# Minibinder variants against an Ectothiorhodospira barstar-domain protein

A loop proline, flanked by a nearby alanine and phenylalanine, marked the binding site on the barstar (barnase inhibitor) domain-containing protein from Ectothiorhodospira. A 93-residue minibinder covered this loop and the adjoining helix, mainly with its own helices 2 and 3. All structures and outcomes here were computed, and none was measured.

Target: MLPEAIVEAVLHGTKPIIEAPLEGELEALMETLQARGLRVVRVDRAPVFDKDTLLHALYQSCGLPAWFGFNWDALADTLGDDEIHEAKSVVLVFGHFSLLRQRSPDTCDTFLDILADATDLPHGWVRQALLLN

Starting binder: MSEEKKEKLANKEKLTEEEAIKIMDVLWKIGEVTKDQELLAKAYKAVFDYYGNGPLVEFVELMEEVVEEVKKKHGNAEKQAESLKKALEEILQ

The two are predicted to dock like this:
Amino acid sequence: MLPEAIVEAVLHGTKPIIEAPLEGELEALMETLQARGLRVVRVDRAPVFDKDTLLHALYQSCGLPAWFGFNWDALADTLGDDEIHEAKSVVLVFGHFSLLRQRSPDTCDTFLDILADATDLPHGWVRQALLLN
Amino acid sequence: MSEEKKEKLANKEKLTEEEAIKIMDVLWKIGEVTKDQELLAKAYKAVFDYYGNGPLVEFVELMEEVVEEVKKKHGNAEKQAESLKKALEEILQ
Repeated sequence: MLPEAIVEAVLHGTKPIIEAPLEGELEALMETLQARGLRVVRVDRAPVFDKDTLLHALYQSCGLPAWFGFNWDALADTLGDDEIHEAKSVVLVFGHFSLLRQRSPDTCDTFLDILADATDLPHGWVRQALLLN
Repeated sequence: MSEEKKEKLANKEKLTEEEAIKIMDVLWKIGEVTKDQELLAKAYKAVFDYYGNGPLVEFVELMEEVVEEVKKKHGNAEKQAESLKKALEEILQ
């Protein structure tokens, strides 16, 4: 998927979750989105490949509160909590999402279900999730 | 840490993906045995901060602090702490 198409999808809000191969440089895409005033968070700054690495990557990259319990219920609660981040203010980015899908498919499916629910919440802070490869 | 080890780490540009995955696999096992999520979050933070960036000498020093903290606080996790130590030594290979 060309970076220009991703930028248009993000700016027009046409899909809350975009899973696609990136045809370009991830850092250039992220800089473009940031230049448009979006809050862009790279989750997989190091490899994410199971539930534990995913939850810790989210904790660190999103600045989740110290009471975060590193379980699915805690994640669902925090994604809907506009005291943590302003509603619809964050674009989550994975650069190598296929690692999680390949190594931990059940974890991946659970995460996607939670993301889908969170992006439907009017006060949820995830604007979009870019699940790139 | 010896001066030879510091020189080798200074010449190594960054962790490879395989090295990072191996270290995080061992860290997960430490978390499983110890149930110490605060220690695990500290250790993962070091991986996130230094993967693809930063001096490996500092990363290895932080991970060696994790090894010592596990040995001090979680005697039942000594095997896992030794596994982390071995994974760090393999970075020099």

Each candidate carried one or more swaps in the binder and was compared with the parent, the best design up to that point.

## The proline loop and its acidic edge

With Y to R at position 51, binding was predicted to weaken greatly. Y51, in the binder loop after helix 3, had rested on target A46 and P47, whereas the arginine variant could not be placed with confidence. A long, positive side chain may have suited this nonpolar patch poorly, especially beside target R45.

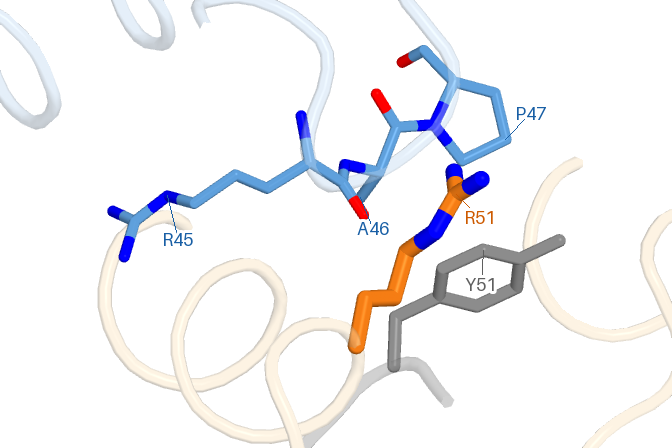
Y to R at position 51, laid onto the parent's pose, with the old side chain gray, the new one orange and target R45, A46 and P47 blue. Throughout, dashed lines are the polar contacts of just the one model drawn; only those that persist from model to model count as bonds in the text.

The candidate bearing V to L at position 47 outperformed the parent in prediction and replaced it. On helix 3, valine had only grazed target A46, while the longer leucine packed against it. Better nonpolar contact may explain the gain, although neighbors also shifted: binder W28 gained target T53 and H56, and binder I21 lost target P47.

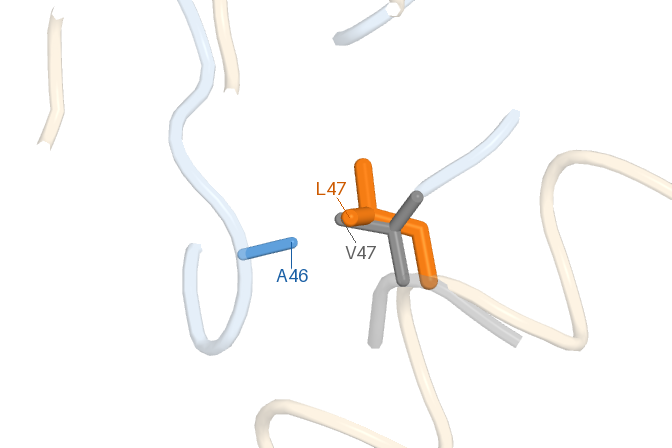
V to L at position 47, with target A46.

For D to E at position 25, the predicted binding outlook was positive, and the swap was kept. The helix 2 aspartate had sat near the like charge of target D50, whereas glutamate lay against target F49. Its extra methylene probably eased the repulsion while offering more surface to the ring.

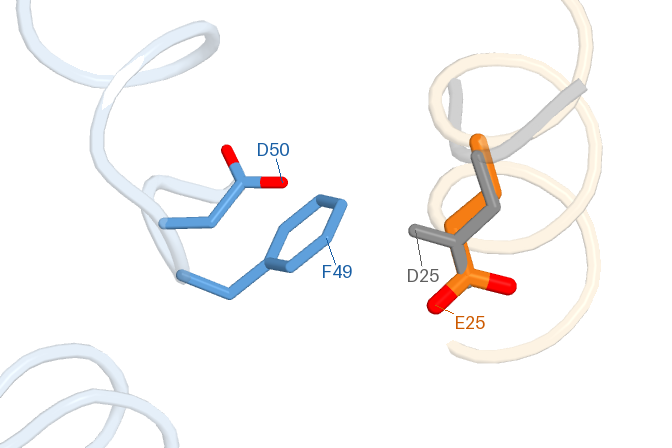
D to E at position 25, with target F49 and D50.

## The central helix and its flanks

When W to G at position 28, L to M at position 40 and L to V at position 47 were combined, binding was expected to strengthen. This candidate became the parent, retaining E25 and undoing the earlier leucine swap. On helix 2, W28 had hydrogen-bonded to target D50 and T53 and covered D52, T53 and H56, but glycine merely skimmed D52. On helix 3, M40 and V47 only brushed target H56 and A46, respectively.

Elsewhere, binder I21 regained target P47, binder Q37 hydrogen-bonded to the target G69 backbone, and the binder A41 backbone bonded to target Q60. Shedding bulk may have let the helices settle better, but no single swap could be credited.

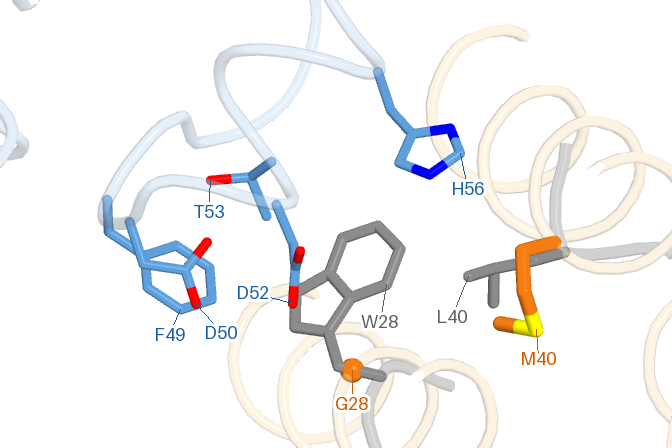
W to G at position 28 and L to M at position 40, with target D50, D52, T53 and H56.

The candidate with I to F at position 21, D to E at position 49 and Y to V at position 51 fell far below the parent in predicted binding. On helix 2, F21 added target L99 to its contacts with P47 and F49, while position 49, on helix 3, still hardly reached target R45. V51 lost target P47 and engaged R45, and binder F48 left target A46, H56 and A57. Displacement of that ring may have outweighed the new contacts.

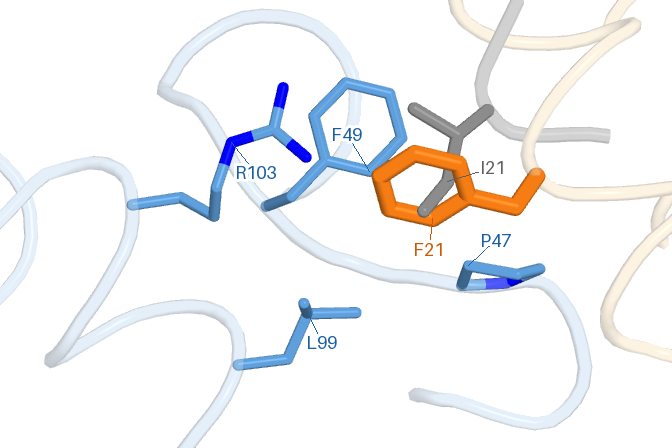
I to F at position 21, with target P47, F49, L99 and R103.

For E to K at position 7, A to V at position 41 and Y to A at position 51, the modelled outlook was neutral, so the parent stayed. Position 7, on helix 1, had no lasting contact. On helix 3, V41 kept target Y59 and added F70 but lost the backbone bond to Q60. A51 gave up target A46 and P47, suggesting that the tyrosine was dispensable here or that gains elsewhere offset its loss.

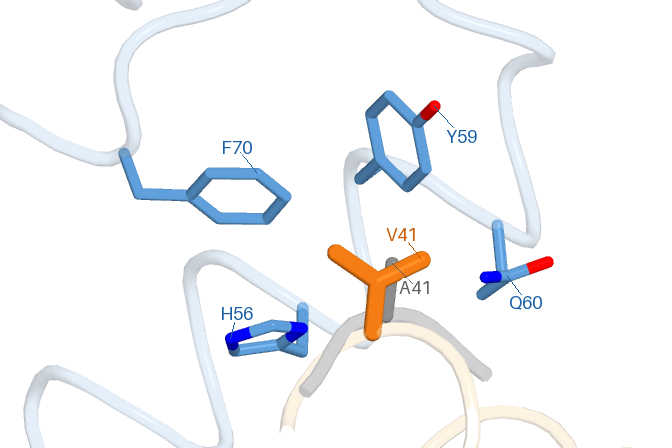
A to V at position 41, with target H56, Y59, Q60 and F70.

With G to K at position 28, F to W at position 48 and D to Y at position 49, binding was predicted to weaken. K28 formed a salt bridge with target D52, and both W48 and Y49 made backbone hydrogen bonds with target R45. However, the larger ring at position 48, on helix 3, left target A46 and H56, and the bonds to target G69 and Q60 disappeared. The added polar contacts apparently did not repay the altered fit.

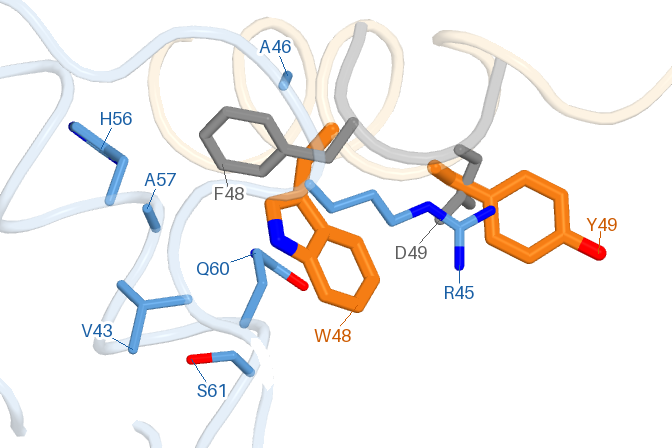
F to W at position 48 and D to Y at position 49, with target R45, A46, H56, A57, Q60 and S61.

## The binder's periphery

The candidate bearing A to I at position 46 was computed to perform like the parent and was not kept. Neither residue at this helix 3 position held a contact with the target, so the extra nonpolar bulk presumably had nothing there to cover.

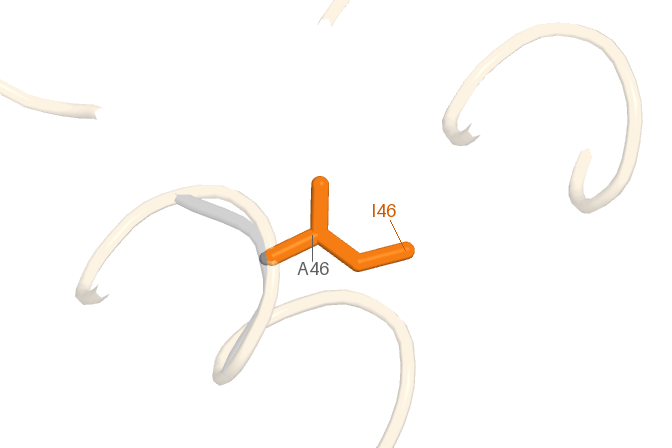
A to I at position 46, with no target residue close enough to draw.

For N to G at position 53, the predicted outlook was neutral, and the parent stood. This binder loop position made no stable contact in either form. The hydrogen bonds to target G69 and Q60 dropped out while packing on target L99 and R45 appeared, suggesting that those bonds were replaceable.

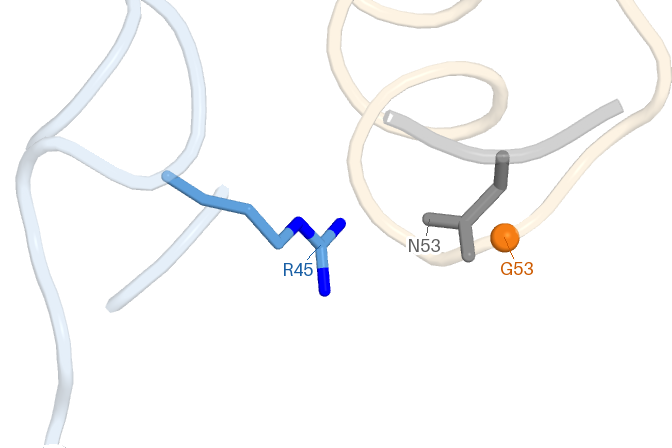
N to G at position 53, with target R45.

When L to A at position 92 was applied, binding was expected to persist unchanged, and the swap was set aside. On helix 5, neither side chain engaged the target, so trimming the leucine removed nothing from the interface.

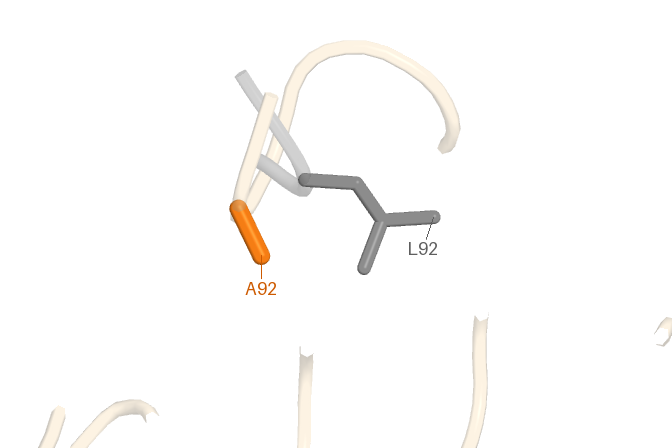
L to A at position 92, with no target residue within drawing range.

## Across the face of helices 2 and 3

The candidate bearing M to S at position 40 matched the parent in prediction and did not replace it. Serine, like methionine, only grazed target H56. Side-chain size and polarity seemed to matter little at so marginal a contact.

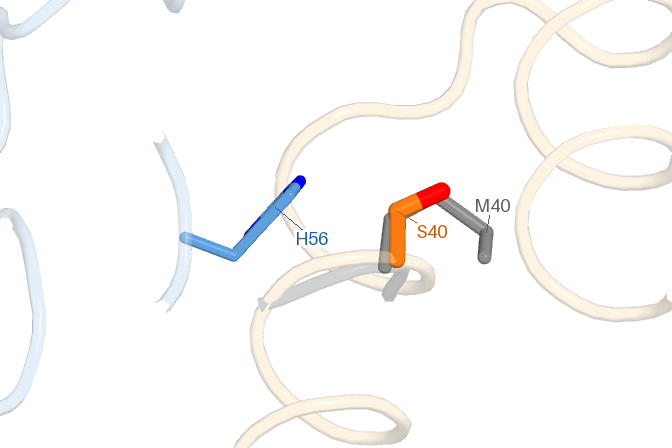
M to S at position 40, with target H56.

For Q to N at position 37, the computed outlook was neutral, and glutamine stayed. The shorter amide on helix 3 still lay against target F70 but lost its packing and hydrogen bond with G69. That bond appeared to contribute little by itself, as is common where water can substitute.

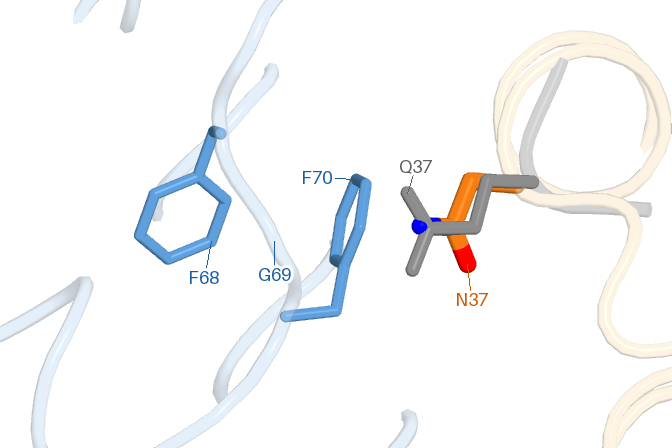
Q to N at position 37, with target F68, G69 and F70.

With I to V at position 21, Q to S at position 37 and V to M at position 47, binding was predicted to weaken. V21 still met target P47 and F49, and M47 scarcely reached target A46, but S37 lost both G69 and F70 of the target. Binder F48 also slid from target A46 and H56 toward R45 and S61. Either loss could have contributed, and the swaps' effects could not be separated.

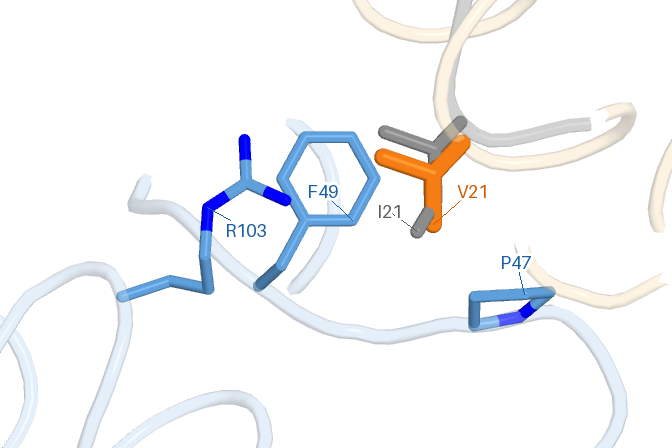
I to V at position 21, with target P47, F49 and R103.

The candidate bearing M to L at position 24, Q to K at position 37 and F to M at position 48 was modelled as level with the parent, which was retained. On helix 2, L24 preserved the packing on target P47, F49 and T53. K37 only skimmed target F68 to F70, while M48 held target H56, A57 and Q60 but lost A46. The two nonpolar replacements apparently covered enough of the same surface.

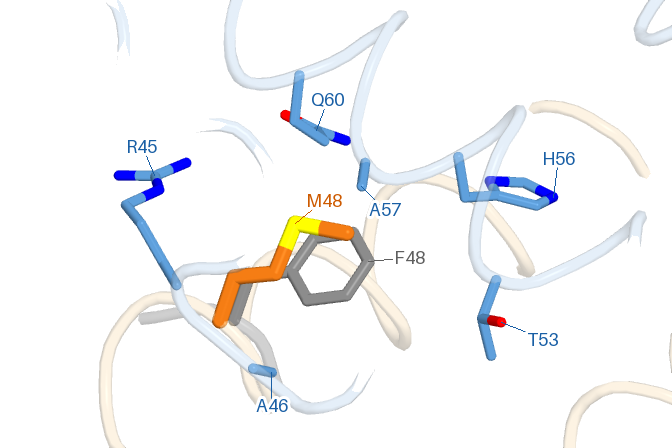
F to M at position 48, with target A46, H56, A57 and Q60.

For E to K at position 4, the predicted outlook was neutral, and the swap was dropped. This helix 1 position lay off the binding face, where a charge reversal presumably had no target partner to attract or repel.

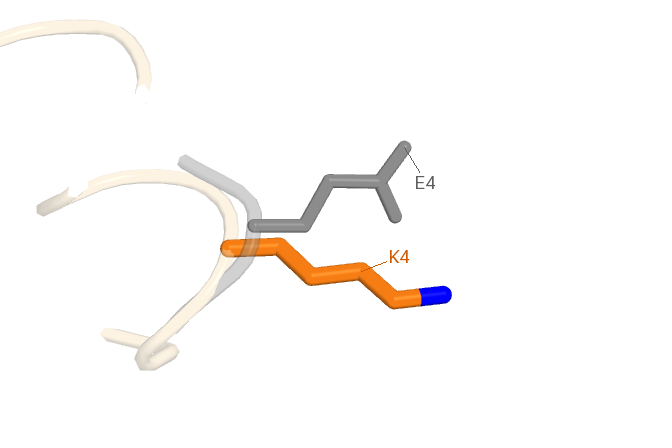
E to K at position 4, with no target residue near enough to show.

When G to Y at position 28 was applied, binding was expected to weaken. Tyrosine pressed against target D52, which glycine had hardly touched. A bulky ring may have screened that carboxylate from water without compensation, a reading consistent with the earlier gain when tryptophan was removed alongside other swaps.

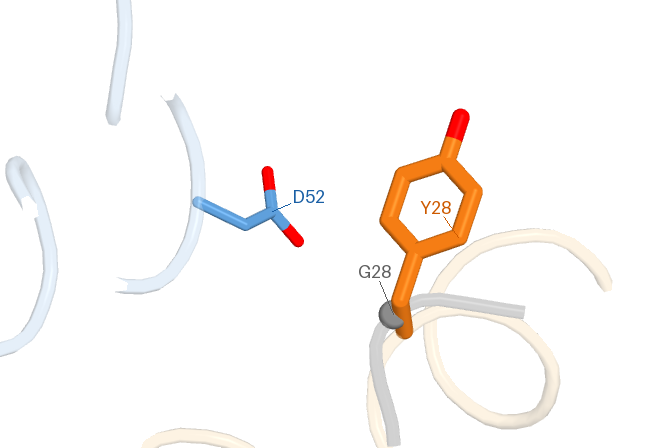
G to Y at position 28, with target D52.

The candidate bearing F to W at position 48 alone performed like the parent in prediction and was not carried forward. Tryptophan kept target Q60 and traded A46, H56 and A57 for V43, R45 and S61, with a backbone hydrogen bond to R45. The exchange seemed even, so this swap by itself did not explain the poorer triple that had included it.

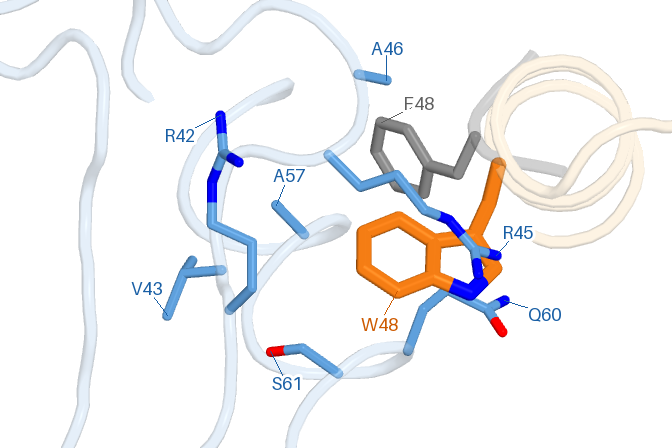
F to W at position 48, with target V43, R45, A46, A57, Q60 and S61.

For Q to I at position 37, the modelled outlook was neutral, leaving the parent in place. Isoleucine could not make the side-chain bond to target G69 but still leaned on F70. As with asparagine, contact with the ring appeared sufficient.

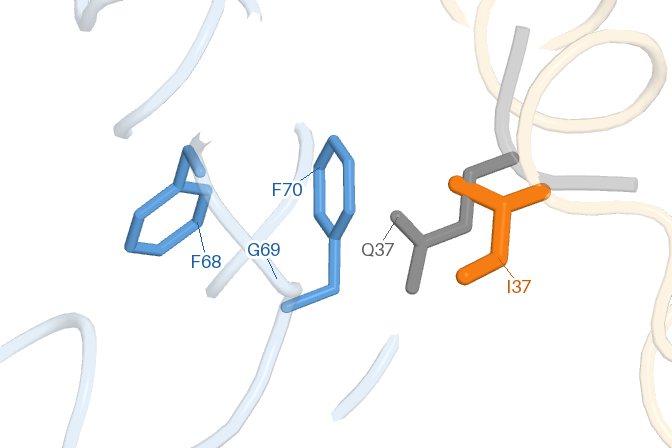
Q to I at position 37, with target F68, G69 and F70.

With M to I at position 24, binding was predicted to weaken. Methionine had spanned target P47, F49 and T53, but isoleucine reached only F49, and binder Q37 lost target F70. Since leucine had preserved the span, branching close to the backbone was the probable drawback.

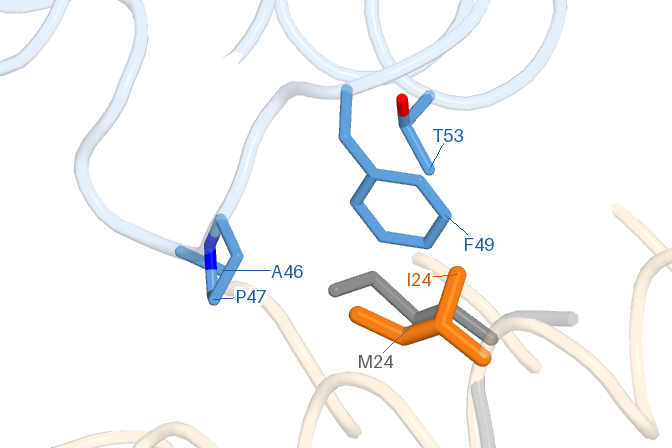
M to I at position 24, with target A46, P47, F49 and T53.

## The whole interface

The best design carried D to E at position 25, W to G at position 28 and L to M at position 40. It was predicted to bind far better than the start, with a confidently modelled interface.

Final binder: MSEEKKEKLANKEKLTEEEAIKIMEVLGKIGEVTKDQELMAKAYKAVFDYYGNGPLVEFVELMEEVVEEVKKKHGNAEKQAESLKKALEEILQ

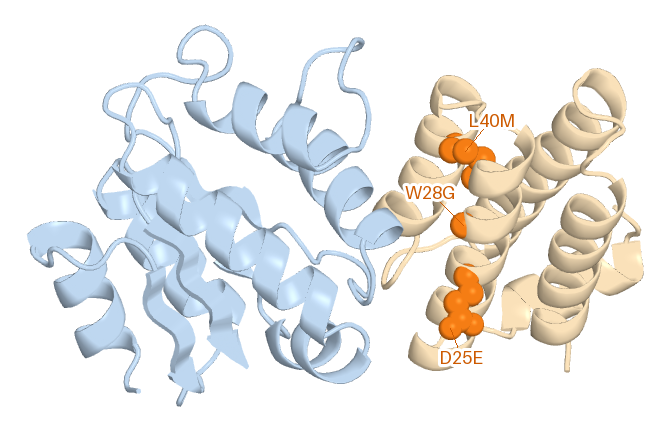
The final complex, with the target pale blue, the binder pale orange and the side chains that differ from the start as orange spheres.

The predictions favored nonpolar cover for the target loop at A46, P47 and F49, supplied by binder A20, I21, M24 and Y51. Position 24 needed the reach of methionine, or perhaps leucine. Glutamate was preferred to aspartate at position 25, where it ended up against target F49 and in a salt bridge with R103.

Binder A41, Y44, K45 and F48 held the target helix from H56 to Q60, with a large nonpolar side chain suiting position 48. Position 37 accepted varied residues that stayed within reach of target F70. The predictions favored glycine at position 28, opposite target D52, and disfavored tyrosine there, isoleucine at position 24 and especially arginine at position 51.